# Mutating a nanobody against a RelE/ParE family toxin

The target was a type II toxin-antitoxin system RelE/ParE family toxin from Bacteroidota.

Target sequence: MTPSNIIWSPTARLTYFNILEYLNEKWTIKELKFFINRTETVIQNISIHPKLYSYSKESDIYKCVLVKQVSLFYIIKDEYVELLIFWDNRQDLTKLSNI

Starting nanobody, numbered sequentially along the chain: QVQLQESGGGLVQAGGSLRLSCAASGRLVRFMPYGWYRQAPGKEREFVATITALGSTEYADSVKGRFTISRDNAKNTVYLQMNSLKPEDTAVYYCAATLRPLSVEDRRRPRNYDYWGQGTQVTVSS

Co-folded model of the target and the binder:
């Protein structure tokens, strides 16, 4: 099977960066390295087996739980896979209370 | 932001060796995958070697067994050891980096790297 190209949306790039900054500030290097390694593994799996993870027929969106509080959402296109967002529940409660 | 600076290029005779360095500065640079790419005059930029944040490496077939990529996270520096150099290795060598974990295939594509150095010239004479 030919590996799919992985395209990162602007939102996926931003949310991943924000999670890394949070982990770098508030957690150990061990936890940061674990998250990076887990994400790399999942992206490799998606590139080889795009349909491996959970799928919503209504939205046509796939979901992989990276760690307990962070999920990766993506969509399969004809010629590539697009990463849509890294969803981090720990940030939402704080931001929702401020809006 | 992230800045990359290559060094160690120069003129060397065929069969010789050079070690290129890429010094990185900025946030999270120790956790980025890096790549070395090269461009000869009139040719497209071509993949040479990559190293992940955790040390996994990949090489172009044309350099396997002769080139070794490595990293020193204490110095935020990536190296390319080039042995048994040939005239066809003559090119400008570029260091590249991104914060995104990339698949094996995507690591070979220069467009997936967000930060680039200025390049260092390597010239291998016959």
């Amino acid at each position: 099977m030919t590996p799919s190209n992985i395209i990162w949306s602007p939102t996926a790039r931003l949310t991943y960066f924000n999670i890394l900054e949070y982990l770098n500030e508030k957690w150990t290097i061990k936890e940061l390295k674990f998250f990076i390694n887990r994400t790399e593994t999942v992206i490799q799996n998606i590139s080889i087996h795009p349909k491996l993870y959970s799928y919503s027929k209504e939205s046509d969106i796939y979901k992989c739980v990276l760690v307990k509080q962070v999920s990766l959402f993506y969509i399969i296109k004809d010629e590539y896979v697009e990463l849509l967002i890294f969803w981090d529940n720990r940030q939402d409660l704080t931001k929702l209370s401020n809006i | 932001q992230v800045q990359l600076q290559e060094s160690g290029g120069g003129l060397v005779q065929a069969g010789g060796s050079l070690r290129l360095s890429c010094a990185a500065s900025g946030r999270l640079v120790r956790f980025m995958p890096y790549g070395w790419y090269r461009q000869a005059p009139g040719k497209e930029r071509e993949f040479v070697a990559t190293i992940t944040a955790l040390g996994s490496t990949e090489y172009a077939d044309s350099v396997k067994g002769r080139f070794t990529i490595s990293r020193d996270n204490a110095k935020n520096t990536v190296y390319l050891q080039m042995n048994s150099l040939k005239p066809e290795d003559t090119a400008v060598y570029y260091c590249a980096a991104t914060l995104r974990p990339l698949s094996v295939e995507d690591r070979r594509r220069p467009r997936n790297y967000d930060y680039w150095g200025q390049g260092t010239q390597v010239t291998v004479s016959s």

All structures and binding changes described here were predicted by computation, not observed in experiments.

## Step 1: D106Q

After D106Q, predicted binding fell sharply, and the parent was kept. Asp106, in the nanobody's CDR3, had hydrogen-bonded to the backbone of target Ile6. The glutamine variant could not be placed reliably on the toxin, suggesting that this backbone site needed a short, charged acceptor.

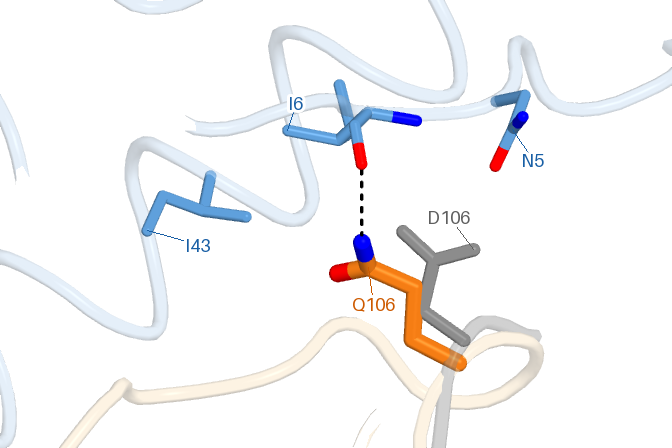
D106Q beside target Asn5, Ile6 and Ile43, with the old side chain gray, the new one orange and target residues blue. The close-ups each come from a single predicted structure, whose polar contacts are dashed; a bond that most other predictions lack is treated as absent in the text.

## Step 2: R100D

In the modelled complex, the R100D variant bound less favorably than the parent and was dropped. CDR3 Arg100 had rested against target Trp8 and the similarly charged Arg13. Aspartate kept the Trp8 contact and formed a salt bridge with Arg13, an apparent gain that left the decline unexplained.

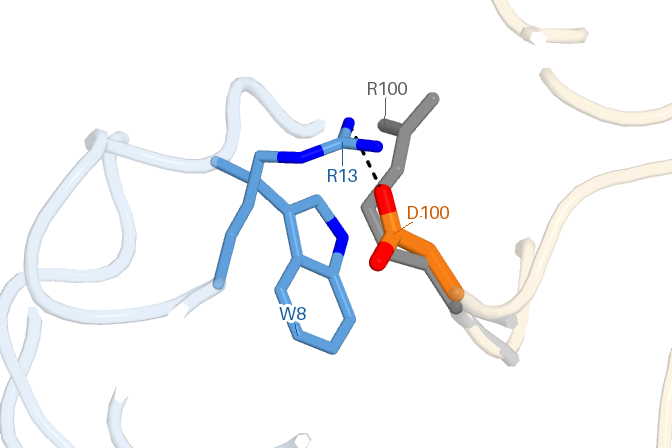
R100D beside target Trp8 and Arg13.

## Step 3: R27Y

R27Y probably made little difference to predicted binding, so the parent stayed. CDR1 Arg27 had formed a salt bridge with target Glu21, whereas tyrosine lay against target Phe17 and Glu21. Aromatic packing may have compensated for the lost charge pair.

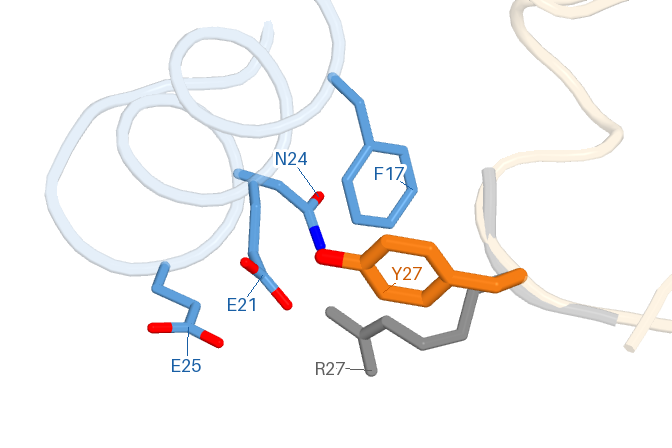
R27Y with target Phe17, Glu21, Asn24 and Glu25.

## Step 4: L102T

The L102T variant showed greatly reduced computed binding and was discarded. CDR3 Leu102 had only grazed target Glu40 and Ile43, yet threonine left no dependable model of the complex. Such light contacts did not explain the loss; leucine may have supported the loop's shape.

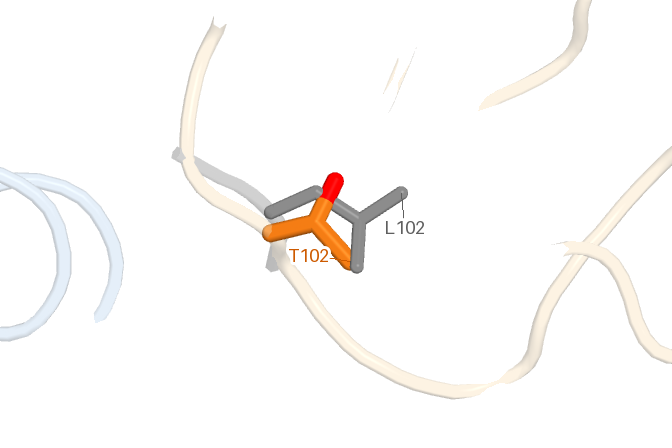
L102T, with no target residue near enough to be drawn.

## Step 5: R109K

After R109K, predicted binding was essentially unchanged, and the parent remained. Both arginine and lysine at this CDR3 position hydrogen-bonded to target Asn5, so one long, positive donor apparently substituted for the other.

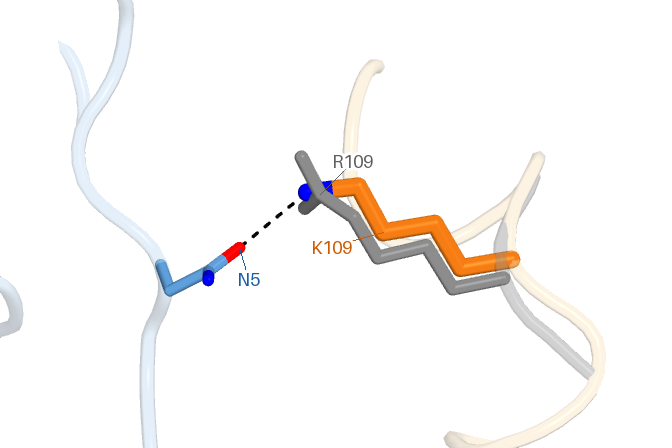
R109K beside target Asn5.

## Step 6: L99I

In the model, the L99I variant bound more favorably than the parent and replaced it. This CDR3 side chain shifted from target Phe17 to Leu20, while nanobody Phe31 lost contact with target Lys33. Isoleucine branches nearer the backbone than leucine, a shape that may have better suited this hydrophobic helix face.

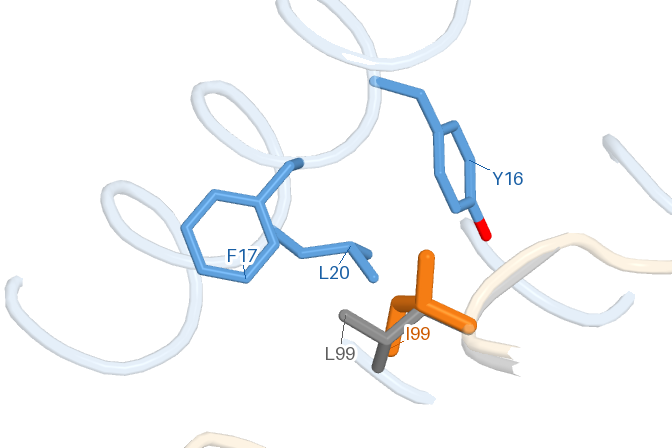
L99I with target Tyr16, Phe17 and Leu20.

## Step 7: R100A

R100A probably left predicted binding about the same and was not adopted. Alanine still touched target Trp8 but no longer reached Arg13. Elsewhere in the nanobody, Thr98 gained a hydrogen bond to target Arg13, Arg27 met target Phe17, and Ile99 met target Tyr16. These gains, with less charge repulsion, may have offset the lost packing.

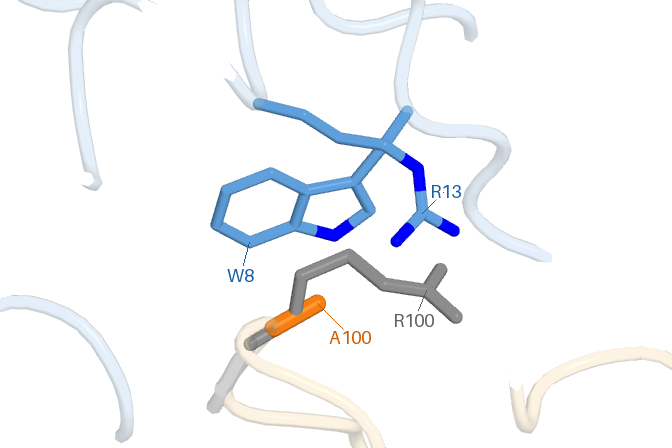
R100A beside target Trp8 and Arg13.

## Step 8: S103T

The S103T variant showed reduced predicted binding and was set aside. CDR3 Ser103 had contacted target Gln44, and threonine also reached Ile43. However, nanobody Thr52 lost its packing against target Glu40, as did nanobody Val104 against Gln44. The added methyl group may have displaced other parts of the interface.

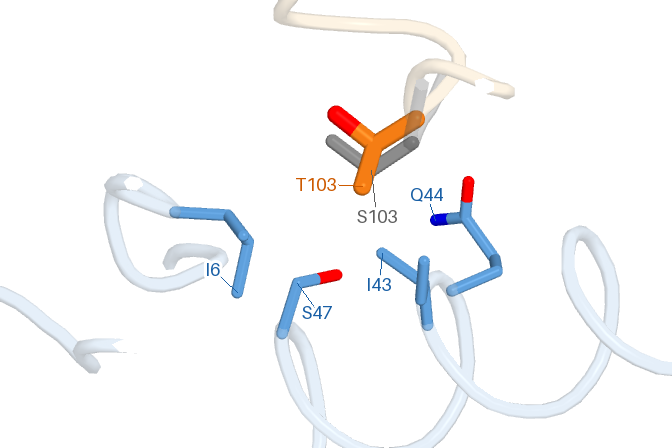
S103T with target Ile6, Ile43, Gln44 and Ser47.

## Step 9: R109S

After R109S, computed binding improved, and the mutation joined L99I in the parent. Serine gave up the hydrogen bond to target Asn5 and made no lasting contact with the toxin, so the contacts did not explain the gain. A long, flexible, positive side chain may have cost more than that bond returned.

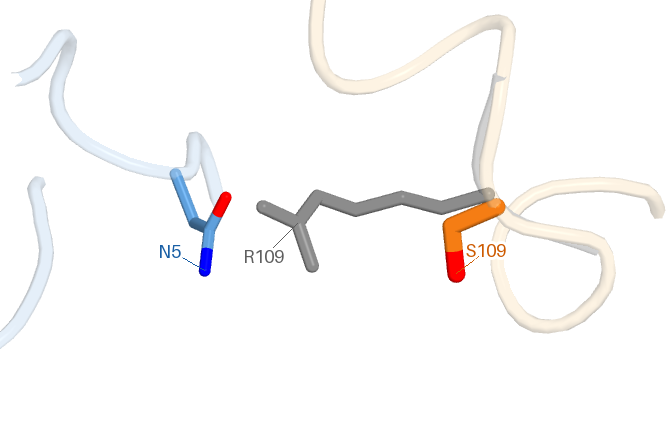
R109S beside target Asn5.

## Step 10: S103T

Modelled with Ser109 now present, the S103T variant bound far less favorably than the parent and was rejected. Ser103 had only brushed target Ile43, Gln44 and Ser47. Threonine pressed against the first two, but nanobody Val104 again lost its packing with Gln44, possibly a poor trade in this setting.

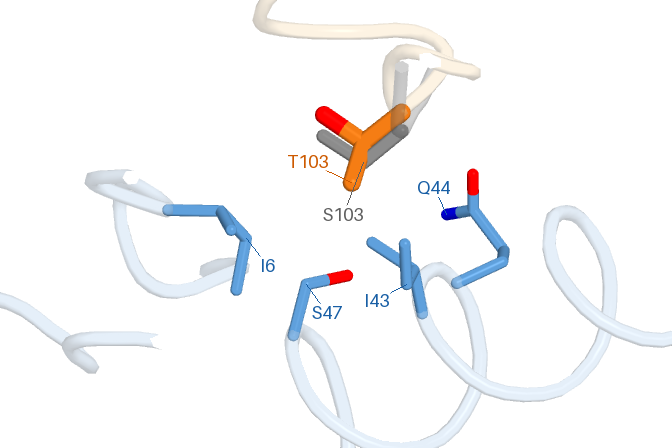
S103T near target Ile6, Ile43, Gln44 and Ser47.

## Step 11: R27Y, L102R and S103L

Together, R27Y, L102R and S103L were predicted to impair binding severely, and none was kept. In the parent, Arg27 had paired with target Glu21, while Leu102 and Ser103 skimmed the target helix around Ile43. The variant had no trustworthy placement. Extra charge and bulk may have disturbed CDR3, but no single mutation could be blamed.

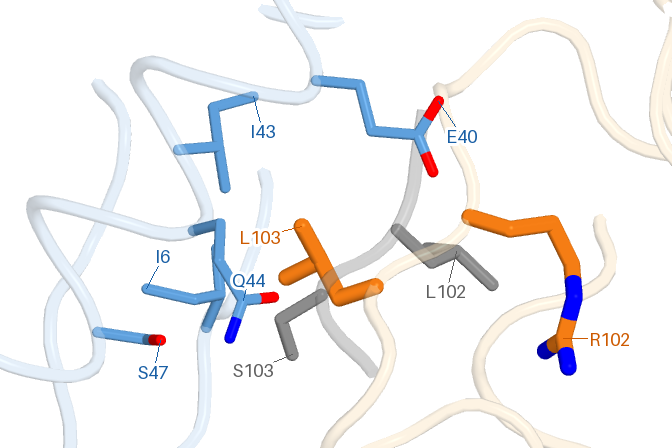
S103L and L102R with target Ile6, Glu40, Ile43, Gln44 and Ser47.

## Step 12: I99L

The I99L variant showed reduced modelled binding, so Ile99 stayed. Restoring leucine moved the contact from target Leu20 back to Phe17, and nanobody Leu28 lost its packing against target Phe17 and Glu21. This agreed with step 6 and suggested that position 99 influenced how CDR1 sat.

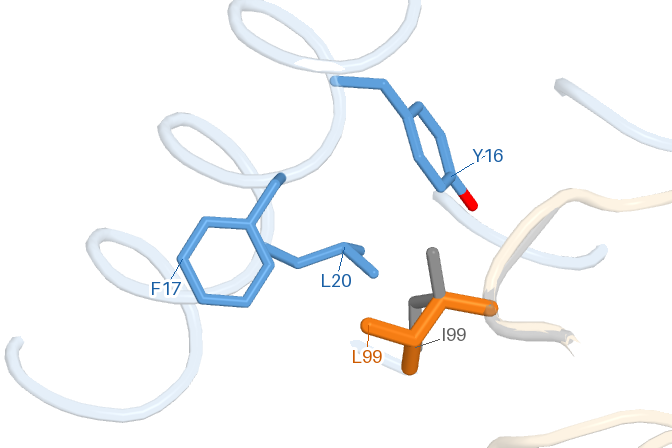
I99L with target Tyr16, Phe17 and Leu20.

## Step 13: D106Q

After D106Q in the current parent, predicted binding again dropped steeply, and aspartate was retained. Asp106 had still bonded to the backbone of target Ile6, and glutamine again left the complex uncertain. The accepted mutations had apparently not lessened the need for this anchor.

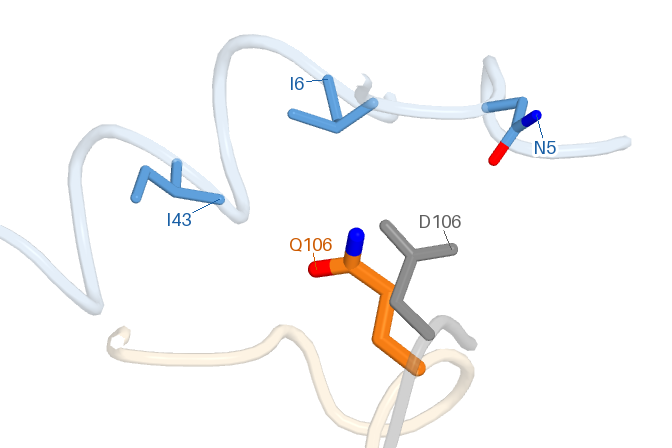
D106Q near target Asn5, Ile6 and Ile43.

## Step 14: R100T, E105M and R111Y

In the model, the CDR3 variant carrying R100T, E105M and R111Y bound much less favorably than the parent and was dropped. Thr100 kept contact with target Trp8 and Arg13 without arginine's charge. Met105 settled against target Pro3 and Asn5, which glutamate had scarcely reached, while Tyr111 lost arginine's faint contact with Asn5. Nanobody Arg27 also met target Phe17. These changes did not account for so large a decline.

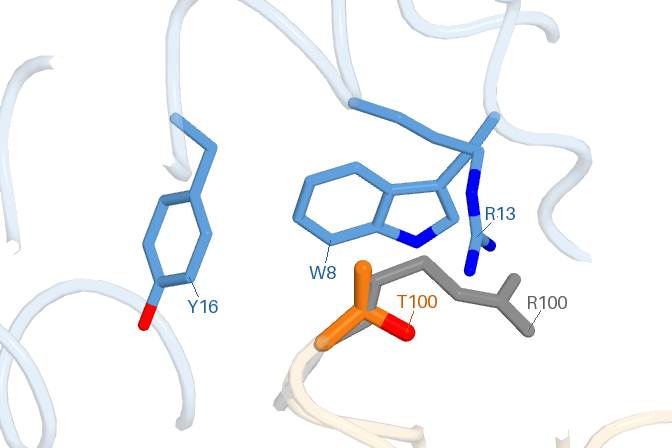
R100T with target Trp8, Arg13 and Tyr16.

## Step 15: R27M

R27M probably impaired binding, according to the prediction, and the parent stood. Methionine touched target Glu21 without arginine's salt bridge, and nanobody Leu28 lost its own contact with Glu21. Unlike tyrosine, methionine gained no packing against target Phe17, which may have left the loss uncompensated.

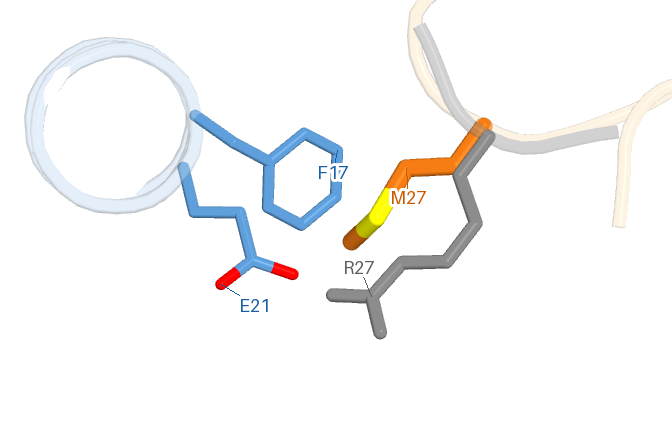
R27M beside target Phe17 and Glu21.

## Step 16: V104I

The V104I variant showed roughly unchanged predicted binding and was not carried forward. At this CDR3 position, both residues lay against target Gln44 and made a backbone hydrogen bond to it. The extra carbon apparently added nothing useful.

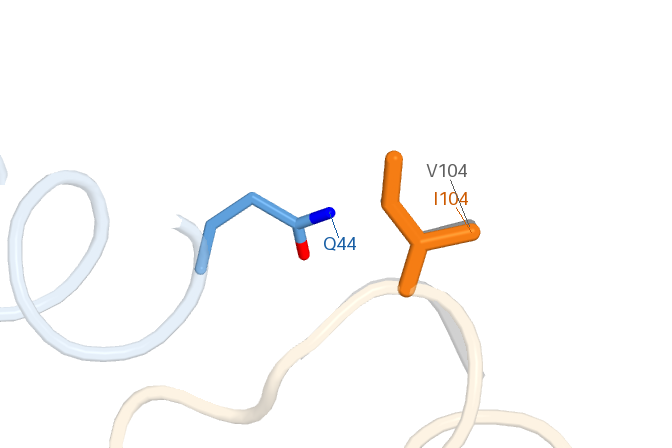
V104I beside target Gln44.

## Step 17: M32F, R100H and S103T

After M32F, R100H and S103T together, predicted binding improved, and all three were kept. In CDR1, Met32 had lacked a stable target contact, whereas Phe32 met target Phe17. His100 preserved arginine's packing against target Trp8 and Arg13, hydrogen-bonded to both and reached Tyr16. Thr103 firmed up serine's light contacts with target Ile43 and Gln44.

Elsewhere in the nanobody, Ala53 gained contact with target Ile36, Thr52 left target Glu40, and Ile99 moved from target Leu20 to Arg13 and Phe17. Aromatic packing and a largely neutral ring beside Arg13 may have helped, but no mutation could be credited individually, and S103T alone had twice been unfavorable.

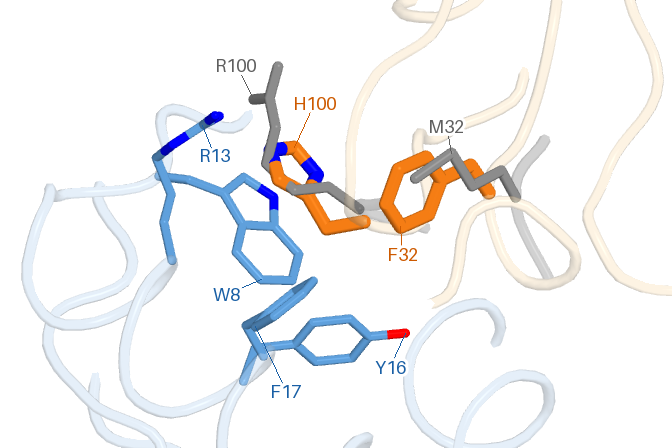
R100H and M32F with target Trp8, Arg13, Tyr16 and Phe17.

## The final design

The best design carried M32F, L99I, R100H, S103T and R109S. It was predicted to bind far better than the starting nanobody, with a confidently modelled interface.

Final sequence: QVQLQESGGGLVQAGGSLRLSCAASGRLVRFFPYGWYRQAPGKEREFVATITALGSTEYADSVKGRFTISRDNAKNTVYLQMNSLKPEDTAVYYCAATIHPLTVEDRRSPRNYDYWGQGTQVTVSS

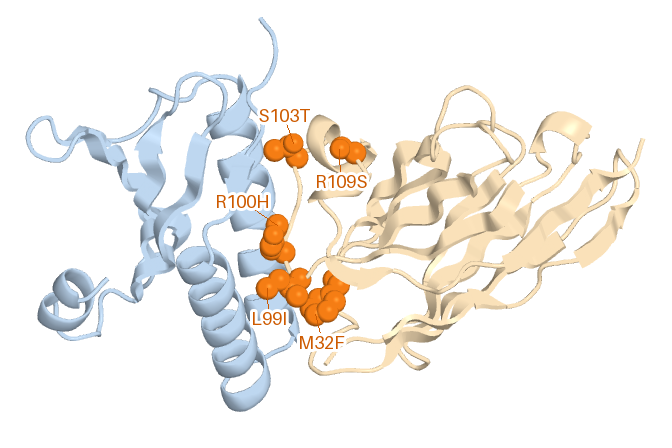
The final complex, with the target pale blue, the nanobody pale orange and side chains that differ from the start as orange spheres.

## What this target wants from a binder

The predictions most clearly favored keeping nanobody Asp106, which bonded to the backbone of target Ile6, and nanobody Leu102, despite its sparse contacts. Along the target helix bearing Phe17 and Glu21, they favored isoleucine at binder position 99 and either arginine or tyrosine at 27. An aromatic Phe32, a hydrogen-bonding His100 and Thr103 were favored as a set, and a small serine was preferred at 109.

Nanobody Leu28, Phe31, Leu54 and Pro101 supplied further packing, while Arg107 and Asp114 formed salt bridges with target Glu40 and Arg13, although none of these was varied. Binder position 104 tolerated valine or isoleucine.

The predictions argued against glutamine at binder position 106, threonine at 102, aspartate at 100, methionine at 27 and threonine alone at 103. They also cautioned against judging a mutation by one contact: a new salt bridge accompanied a loss, and a lost hydrogen bond accompanied a gain.